Scientist: The starting design is an antibody Fv: VH: QVQLQESGPGLVKPSETLSLTCTVSGFFGSRAEWHWVRQAPGKGLEWLGVIRSGGTTTYNTPFTSRLTISVDTSKNQFSLKLSSVTAADTAVYYCAREDFNPFDHWGQGTLVTVSS VL: EIVLTQSPDFQSVTPKEKVTITCRASQSVAIFFHWYQQKPDQSPKLLIKHAPVLASGIPSRFSGSGSGTDFTLTINSLEAEDAATYYCQQSSNFNHTFGQGTKLEIK

Its target is a ubiquitin-like domain-containing protein from Lachnospiraceae: MILVDVYVPVMDEIYDFYLDEDVEIGLLIPQIAESICQKEQSVLKGNPDALTLWKPDIRSRLMRDTTLRKAGVGSGDRLLLV

Folding the sequences together gives this model.
Amino acid sequence: MILVDVYVPVMDEIYDFYLDEDVEIGLLIPQIAESICQKEQSVLKGNPDALTLWKPDIRSRLMRDTTLRKAGVGSGDRLLLV
Amino acid sequence: QVQLQESGPGLVKPSETLSLTCTVSGFFGSRAEWHWVRQAPGKGLEWLGVIRSGGTTTYNTPFTSRLTISVDTSKNQFSLKLSSVTAADTAVYYCAREDFNPFDHWGQGTLVTVSS
Amino acid sequence: EIVLTQSPDFQSVTPKEKVTITCRASQSVAIFFHWYQQKPDQSPKLLIKHAPVLASGIPSRFSGSGSGTDFTLTINSLEAEDAATYYCQQSSNFNHTFGQGTKLEIK
């Protein structure tokens, strides 16, 4: 489990998440989106399968078929969900 | 709320060094990146460079030999020095903040004229 | 260097009409692409961020689209207050660049 900040530009908000860094990112993205929707009591617009996760400090997309650990993401990192 | 303000001389002689300070009020931010952008009269925006929280800098290629950006976290300030200026360096100079959003906060801009 | 080329350089437009401004990057900038509005004697204002995302407080008549190399700013029903110069920007590498600007004037 790692603690990360996830910025969601459409919400203009930063959310703290404890994420399993060994779970495939393609499975994490829907979990993150659902948690934000539940917290905000709203629906993120658009296709959730079209959401992408980024590590913006290195300008790198985090691919759905890898893990946060393999992508070099650790606790204290800031992520972008677009 | 974050606010940025440029300060420094509005007139600089050719061949001398242009020196500006950006004072940041509100949240300075340990992860924000601090930029300088300029705009010559009647021209477009030109990115000059950035300083990051760790003190690392990146300068736009034409300016690498003349530009120095520094930060003083104790004063919530970051600064620009541009050496060996010419009339081509006459511009409005902006400081700007980047966090997750590129340049969501800008200073008001300050005109610097390079003239004898 | 990533070069951003805007089109058109200038457009005179009638209120209530749809306006389209394009920006093409010399190589992919992915989602690290943004639009700014600048009115005379003012600082630039962030309009659209991360390709299509409207910045806070920006009217819904503005929209952004595109990814990779080809991006479009659309104003669906032009208001008089939208007369300004518009700049695209890329932040996909650590050496940022702006497009040359597109000036909109009201007919």

How does it sit, numbering each chain sequentially?

Colleague: The heavy-chain CDR3 loop lies against target strand residues Y7, I14, R59 and R78. The light chain covers target W54, L80 and V82 and reaches P9, V10 and D12. All structures and effects here are computational predictions judged at the interface, not measurements.

Scientist: Take heavy-chain F100→D with light-chain N93→E. The phenylalanine rests on target Y7, I14 and R78, while the asparagine grazes target R59. Is predicted binding up, down or flat?

Colleague: Down, sharply, with no reliable placement on the target. Replacing a packed ring with a charge is probably costly, though the two edits' effects can't be separated.

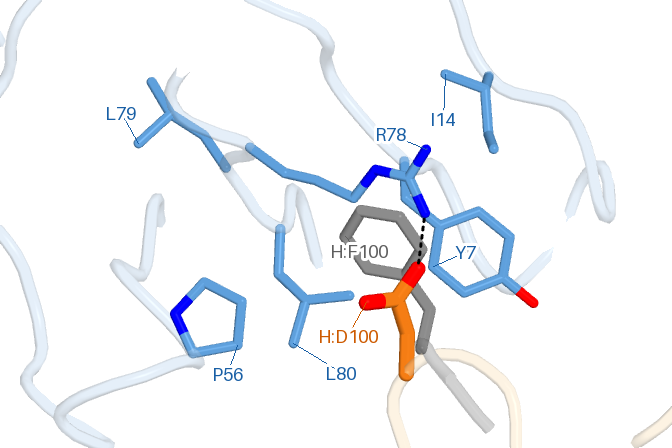
Heavy-chain F100→D, old side chain gray and new orange, with target residues including Y7, I14 and R78 in blue. Throughout, dashed lines are the polar contacts of just the one model drawn; some don't hold up in repeat predictions, and the text doesn't count them.

Scientist: Heavy-chain N101 touches and hydrogen-bonds to target Y7. True or false: N101→M strengthens predicted binding.

Colleague: False; it gets weaker, and the pose becomes uncertain. Methionine is longer and lacks the amide, so it likely fits this polar spot poorly.

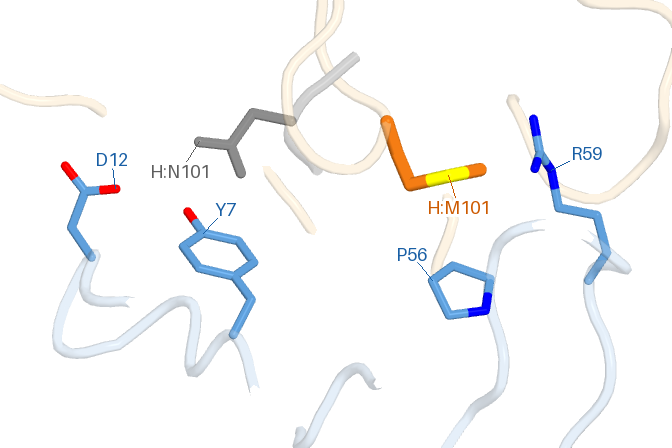
Heavy-chain N101→M with target Y7, D12, P56 and R59.

Scientist: Light-chain I31 leans on target W54 and V82, and light-chain N93 skims target R59. What is the impact of I31→F with N93→R?

Colleague: Modelled binding strength decreases greatly, and no trustworthy pose emerges. The ring may crowd target W54, or the arginine may repel target R59.

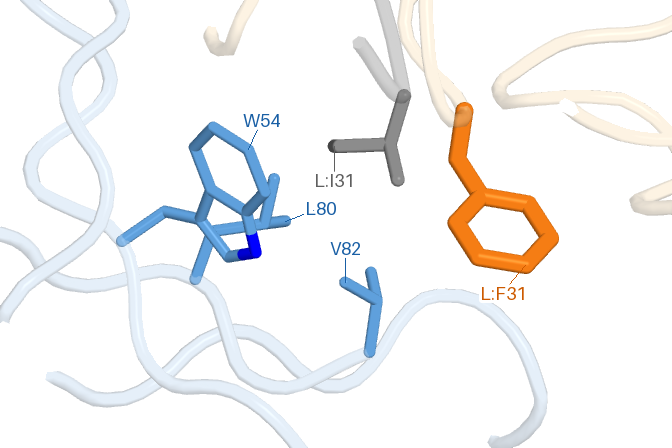
Light-chain I31→F with target W54, L80 and V82.

Scientist: Heavy-chain E98 forms a salt bridge with target R59, and light-chain V53 meets target P9 and V10. Is E98→L with V53→L expected to bind less well than the running best?

Colleague: Yes, weaker binding is predicted, without a clear pose. Leucine cannot keep the salt bridge, which may matter, but neither edit is isolated.

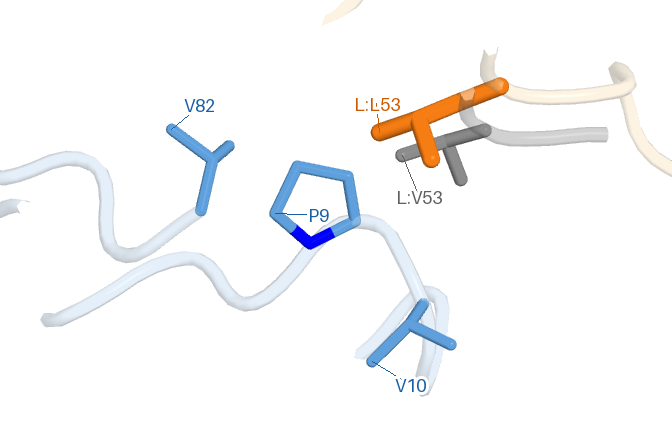
Light-chain V53→L with target P9, V10 and V82.

Scientist: Heavy-chain D99 pairs with target R78. Light-chain K49, a framework residue, hydrogen-bonds to target Y7, touches P9 and bridges to D12. Up, down or flat for D99→S with K49→A?

Colleague: Far down in the prediction, and the placement is unresolved. Removing charge pairs from both chains at once plausibly explains it.

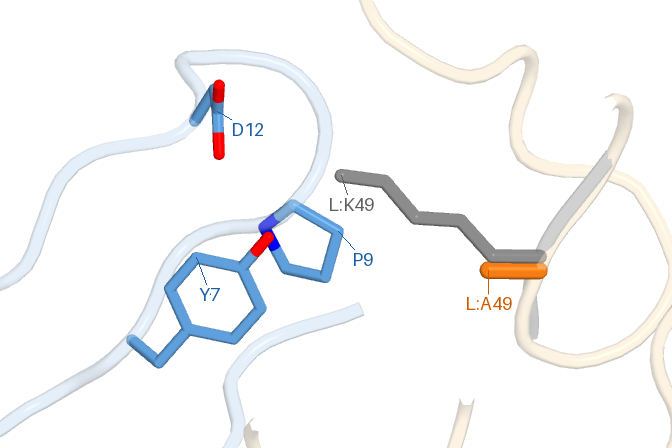
Light-chain K49→A with target Y7, P9 and D12.

Scientist: Light-chain S91 makes a backbone hydrogen bond to target R59. True or false: S91→Q strengthens modelled binding.

Colleague: False; it is essentially unchanged, so serine stays. The bond persists, presumably because glutamine offers the same backbone.

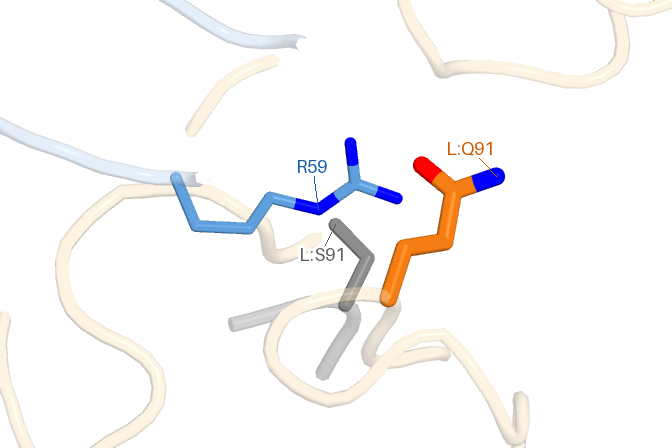
Light-chain S91→Q with target R59.

Scientist: Identify the impact of light-chain I31→T alone, replacing the isoleucine against target W54 and V82.

Colleague: Predicted binding strength falls steeply, with no dependable pose. Threonine is smaller and more polar, so it probably covers this hydrophobic patch poorly.

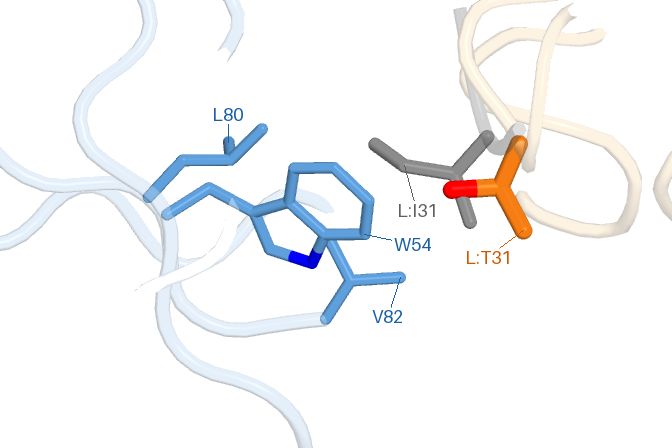
Light-chain I31→T, laid onto the earlier design's pose, with target W54, L80 and V82.

Scientist: Heavy-chain R31 hydrogen-bonds to target G76's backbone and lies against the like-charged R78. Light-chain F32 contacts target W54 and R59. Is weaker binding expected from R31→W with F32→Y?

Colleague: Yes, much weaker binding is predicted, and the mutant's position is unclear. Tryptophan may forfeit the hydrogen bond, or tyrosine's hydroxyl may lack room.

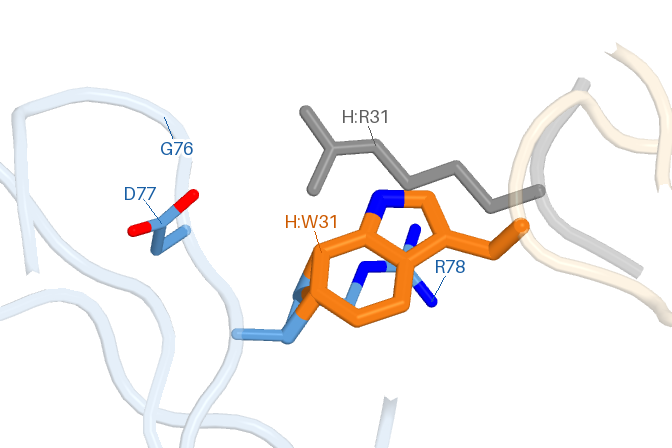
Heavy-chain R31→W with target G76, D77 and R78.

Scientist: Consider heavy-chain R52→I with D99→K. The arginine has no consistent target contact, and the aspartate bridges to target R78. Up, down or flat?

Colleague: Predicted binding is far up, and both edits enter the running best. Heavy-chain I52 makes no steady contact either, but K99 lies on target Y7 and bridges to D12. Heavy-chain E33 now pairs with target R78, despite nearing the like-charged D57, and heavy-chain R31 pairs with that D57. Heavy-chain E98 loses its bridge to target R59, and heavy-chain N101 leaves target Y7. The rearranged charge pairs probably help, though neither edit can take sole credit.

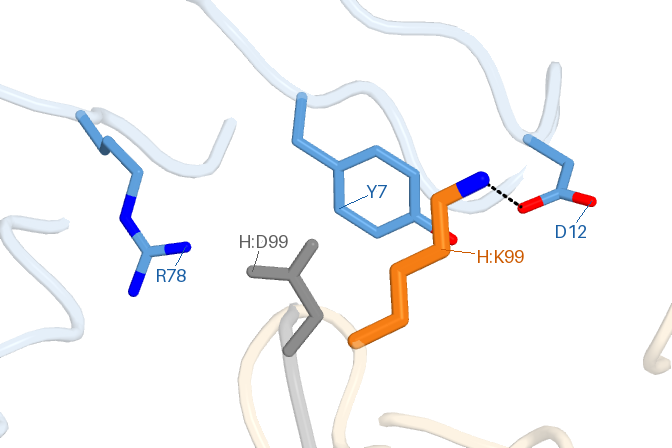
Heavy-chain D99→K with target Y7, D12 and R78.

Scientist: Heavy-chain N101 now only brushes target P56 and R59. True or false: N101→R strengthens binding.

Colleague: False; computed binding gets much weaker, with no convincing pose. A long, positive side chain may both crowd the site and repel target R59.

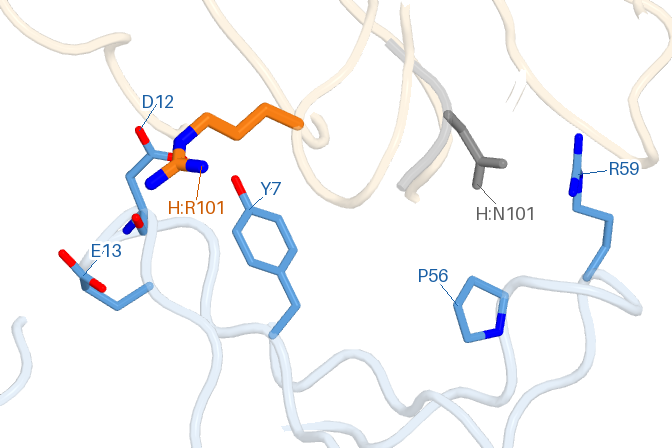
Heavy-chain N101→R, laid onto the earlier design's pose, with target Y7, D12, P56 and R59.

Scientist: Light-chain V53 sits against target P9 and V10. What impact does V53→I have?

Colleague: Predicted binding strength is about the same, so valine stays. Isoleucine keeps those contacts, and its extra carbon apparently adds little.

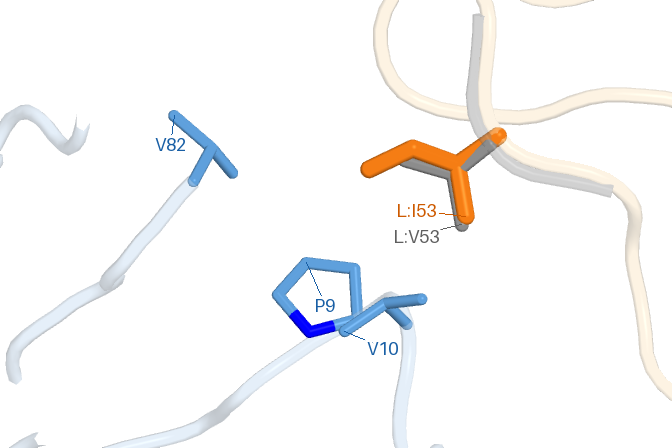
Light-chain V53→I with target P9, V10 and V82.

Scientist: Light-chain A30 touches target W54. Would the A30→E mutant be expected to bind less well than the running best?

Colleague: No; better binding is predicted, and the edit is carried forward. Glutamate still rests on target W54. Attraction to nearby target R59 is conceivable, but no new salt bridge appears, so the contacts don't explain the gain.

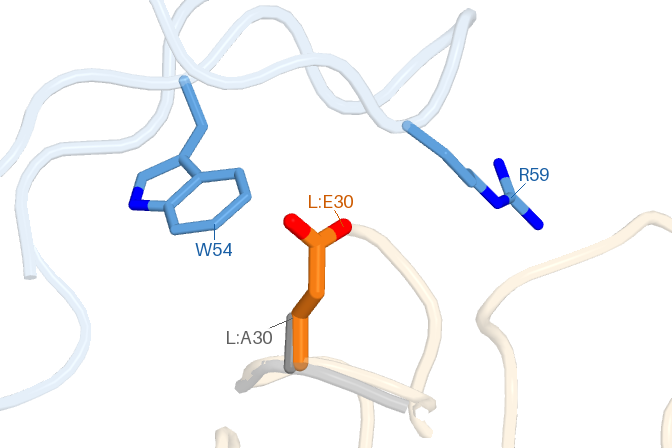
Light-chain A30→E with target W54 and R59.

Scientist: Back to light-chain S91 and its backbone bond to target R59. Up, down or flat for S91→A?

Colleague: Down, by prediction, although that bond survives. Heavy-chain E33 and E98 gain bridges to target R59, and some like-charge pairings ease. Heavy-chain K99 gains a backbone bond to target R78 but slips off Y7. These mixed changes don't clearly explain the drop. Since glutamine is tolerated, the position may prefer a polar side chain.

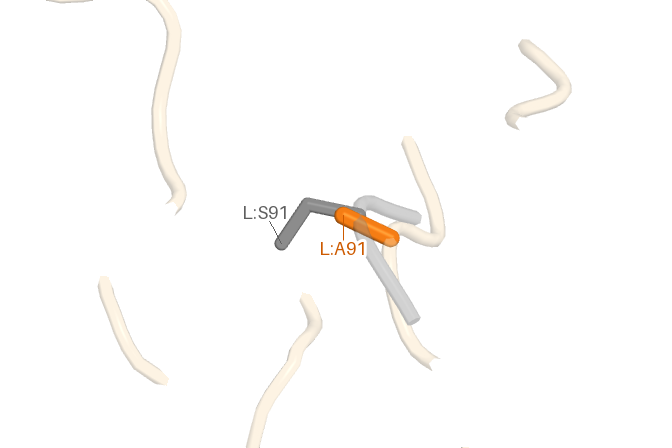
Light-chain S91→A, with no target residue close enough to draw.

Scientist: Now combine light-chain S91→A, at that same backbone contact, with heavy-chain S53→P, where serine has no stable target contact. True or false: binding strengthens.

Colleague: False; modelled binding gets weaker. The backbone bond remains, heavy-chain R31 gains packing on target G76 and a bridge to D77, and heavy-chain E33 pairs with target R59. However, heavy-chain K99 loses target Y7 and D12, which may outweigh those gains. Proline doesn't rescue the alanine edit.

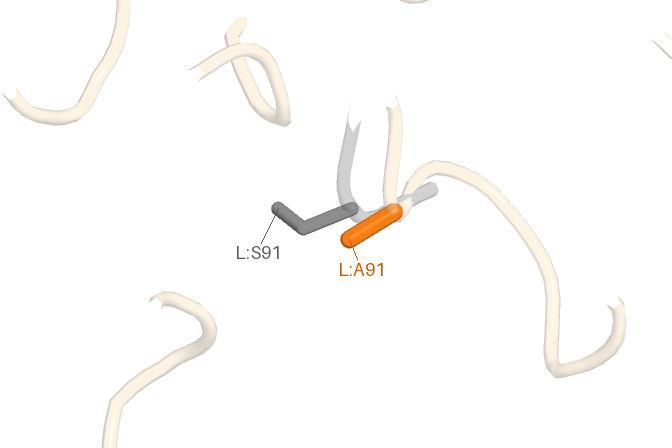
Light-chain S91→A in the double mutant, with no target residue near enough to show.

Scientist: Identify the impact of heavy-chain N101→M on the present running best, where the asparagine just grazes target P56 and R59.

Colleague: Expected binding strength decreases greatly. Methionine settles against both residues, but heavy-chain E33 loses its bridge to target R78, and light-chain F32 loses target P56. The added bulk seems to displace more useful contacts.

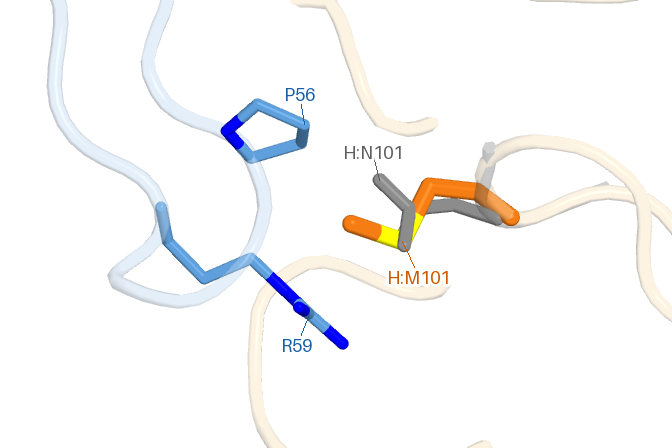
Heavy-chain N101→M with target P56 and R59.

Scientist: Heavy-chain G29 makes no lasting target contact. Is weaker binding expected with G29→D?

Colleague: Yes, far weaker binding is predicted. The aspartate bridges to target R78, while heavy-chain E33 loses that partner and light-chain F32 loses target P56. New bridges from heavy-chain R31 and E98 to target D5 and R59, respectively, don't compensate. Aspartate may compete for target R78, or the loop may need glycine's flexibility.

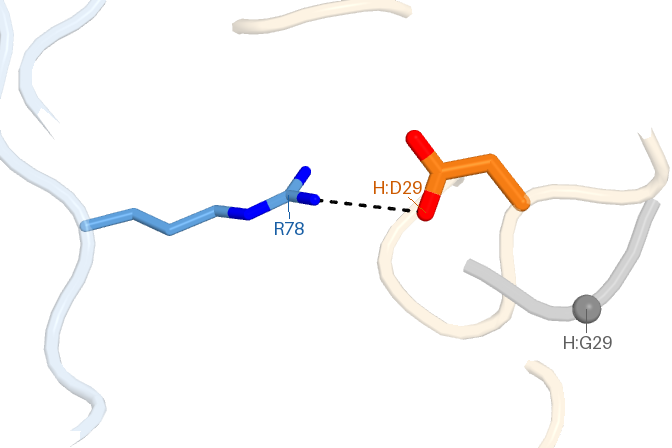
Heavy-chain G29→D, the old binder laid onto the new pose, with target R78.

Scientist: Take heavy-chain N101→M with light-chain S92→L. Both old residues lightly touch target R59, and the asparagine also skims target P56. Up, down or flat?

Colleague: Predicted binding is far down. Methionine meets target P56 and R59, and leucine reaches target W54. Light-chain I31 loses that tryptophan, and light-chain F32 trades target P56 and R59 for L80. Heavy-chain E98 regains its bridge to target R59. Crowding is plausible, but methionine alone is already very costly, so leucine's share is unclear.

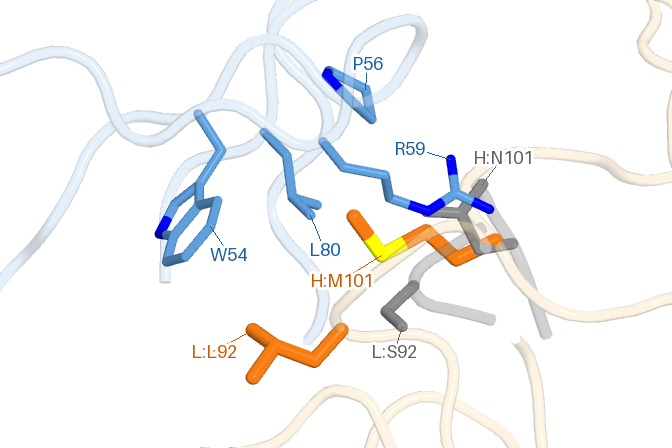
Heavy-chain N101→M and light-chain S92→L with target W54, P56, R59 and L80.

Scientist: Which design comes out best overall?

Colleague: The one carrying heavy-chain R52→I and D99→K with light-chain A30→E. Its interface is confidently modelled, and its predicted binding is far better than the start's: VH: QVQLQESGPGLVKPSETLSLTCTVSGFFGSRAEWHWVRQAPGKGLEWLGVIISGGTTTYNTPFTSRLTISVDTSKNQFSLKLSSVTAADTAVYYCAREKFNPFDHWGQGTLVTVSS VL: EIVLTQSPDFQSVTPKEKVTITCRASQSVEIFFHWYQQKPDQSPKLLIKHAPVLASGIPSRFSGSGSGTDFTLTINSLEAEDAATYYCQQSSNFNHTFGQGTKLEIK

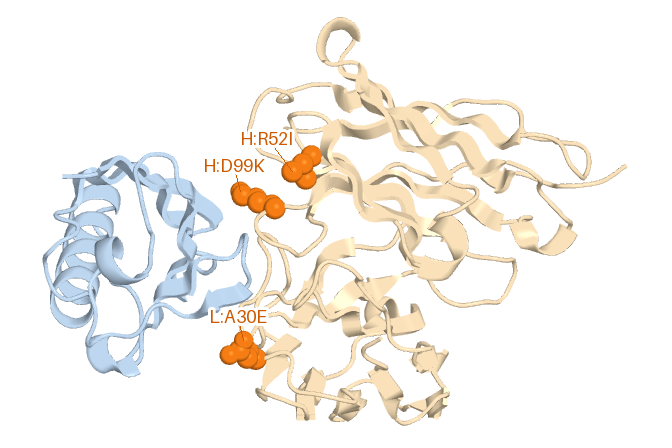
The whole final complex, target pale blue and binder pale orange, with side chains that differ from the start as orange spheres.

Scientist: So what does this target want from a binder?

Colleague: The predictions favor hydrophobic packing bordered by well-placed charges. Aromatic heavy-chain F100 covers target Y7, I14, P56 and R78, while light-chain I31 and F32 cover target W54. Of these, only the isoleucine is probed alone. Light-chain position 30 does better with glutamate than alanine, and light-chain 53 accepts valine or isoleucine against target P9 and V10.

Around that packing, they favor lysines at heavy-chain 99 and light-chain 49 facing target Y7 and D12, the former seen only alongside heavy-chain I52. Heavy-chain E33 supplies an acid for target R78, and heavy-chain R31 a base for target D57.

They also favor keeping glycine at heavy-chain 29, a compact asparagine at heavy-chain 101, and serine or glutamine at light-chain 91. They argue against threonine at light-chain 31, long side chains at heavy-chain 101, and extra packing or salt bridges that pull light-chain I31 or F32 off their target contacts.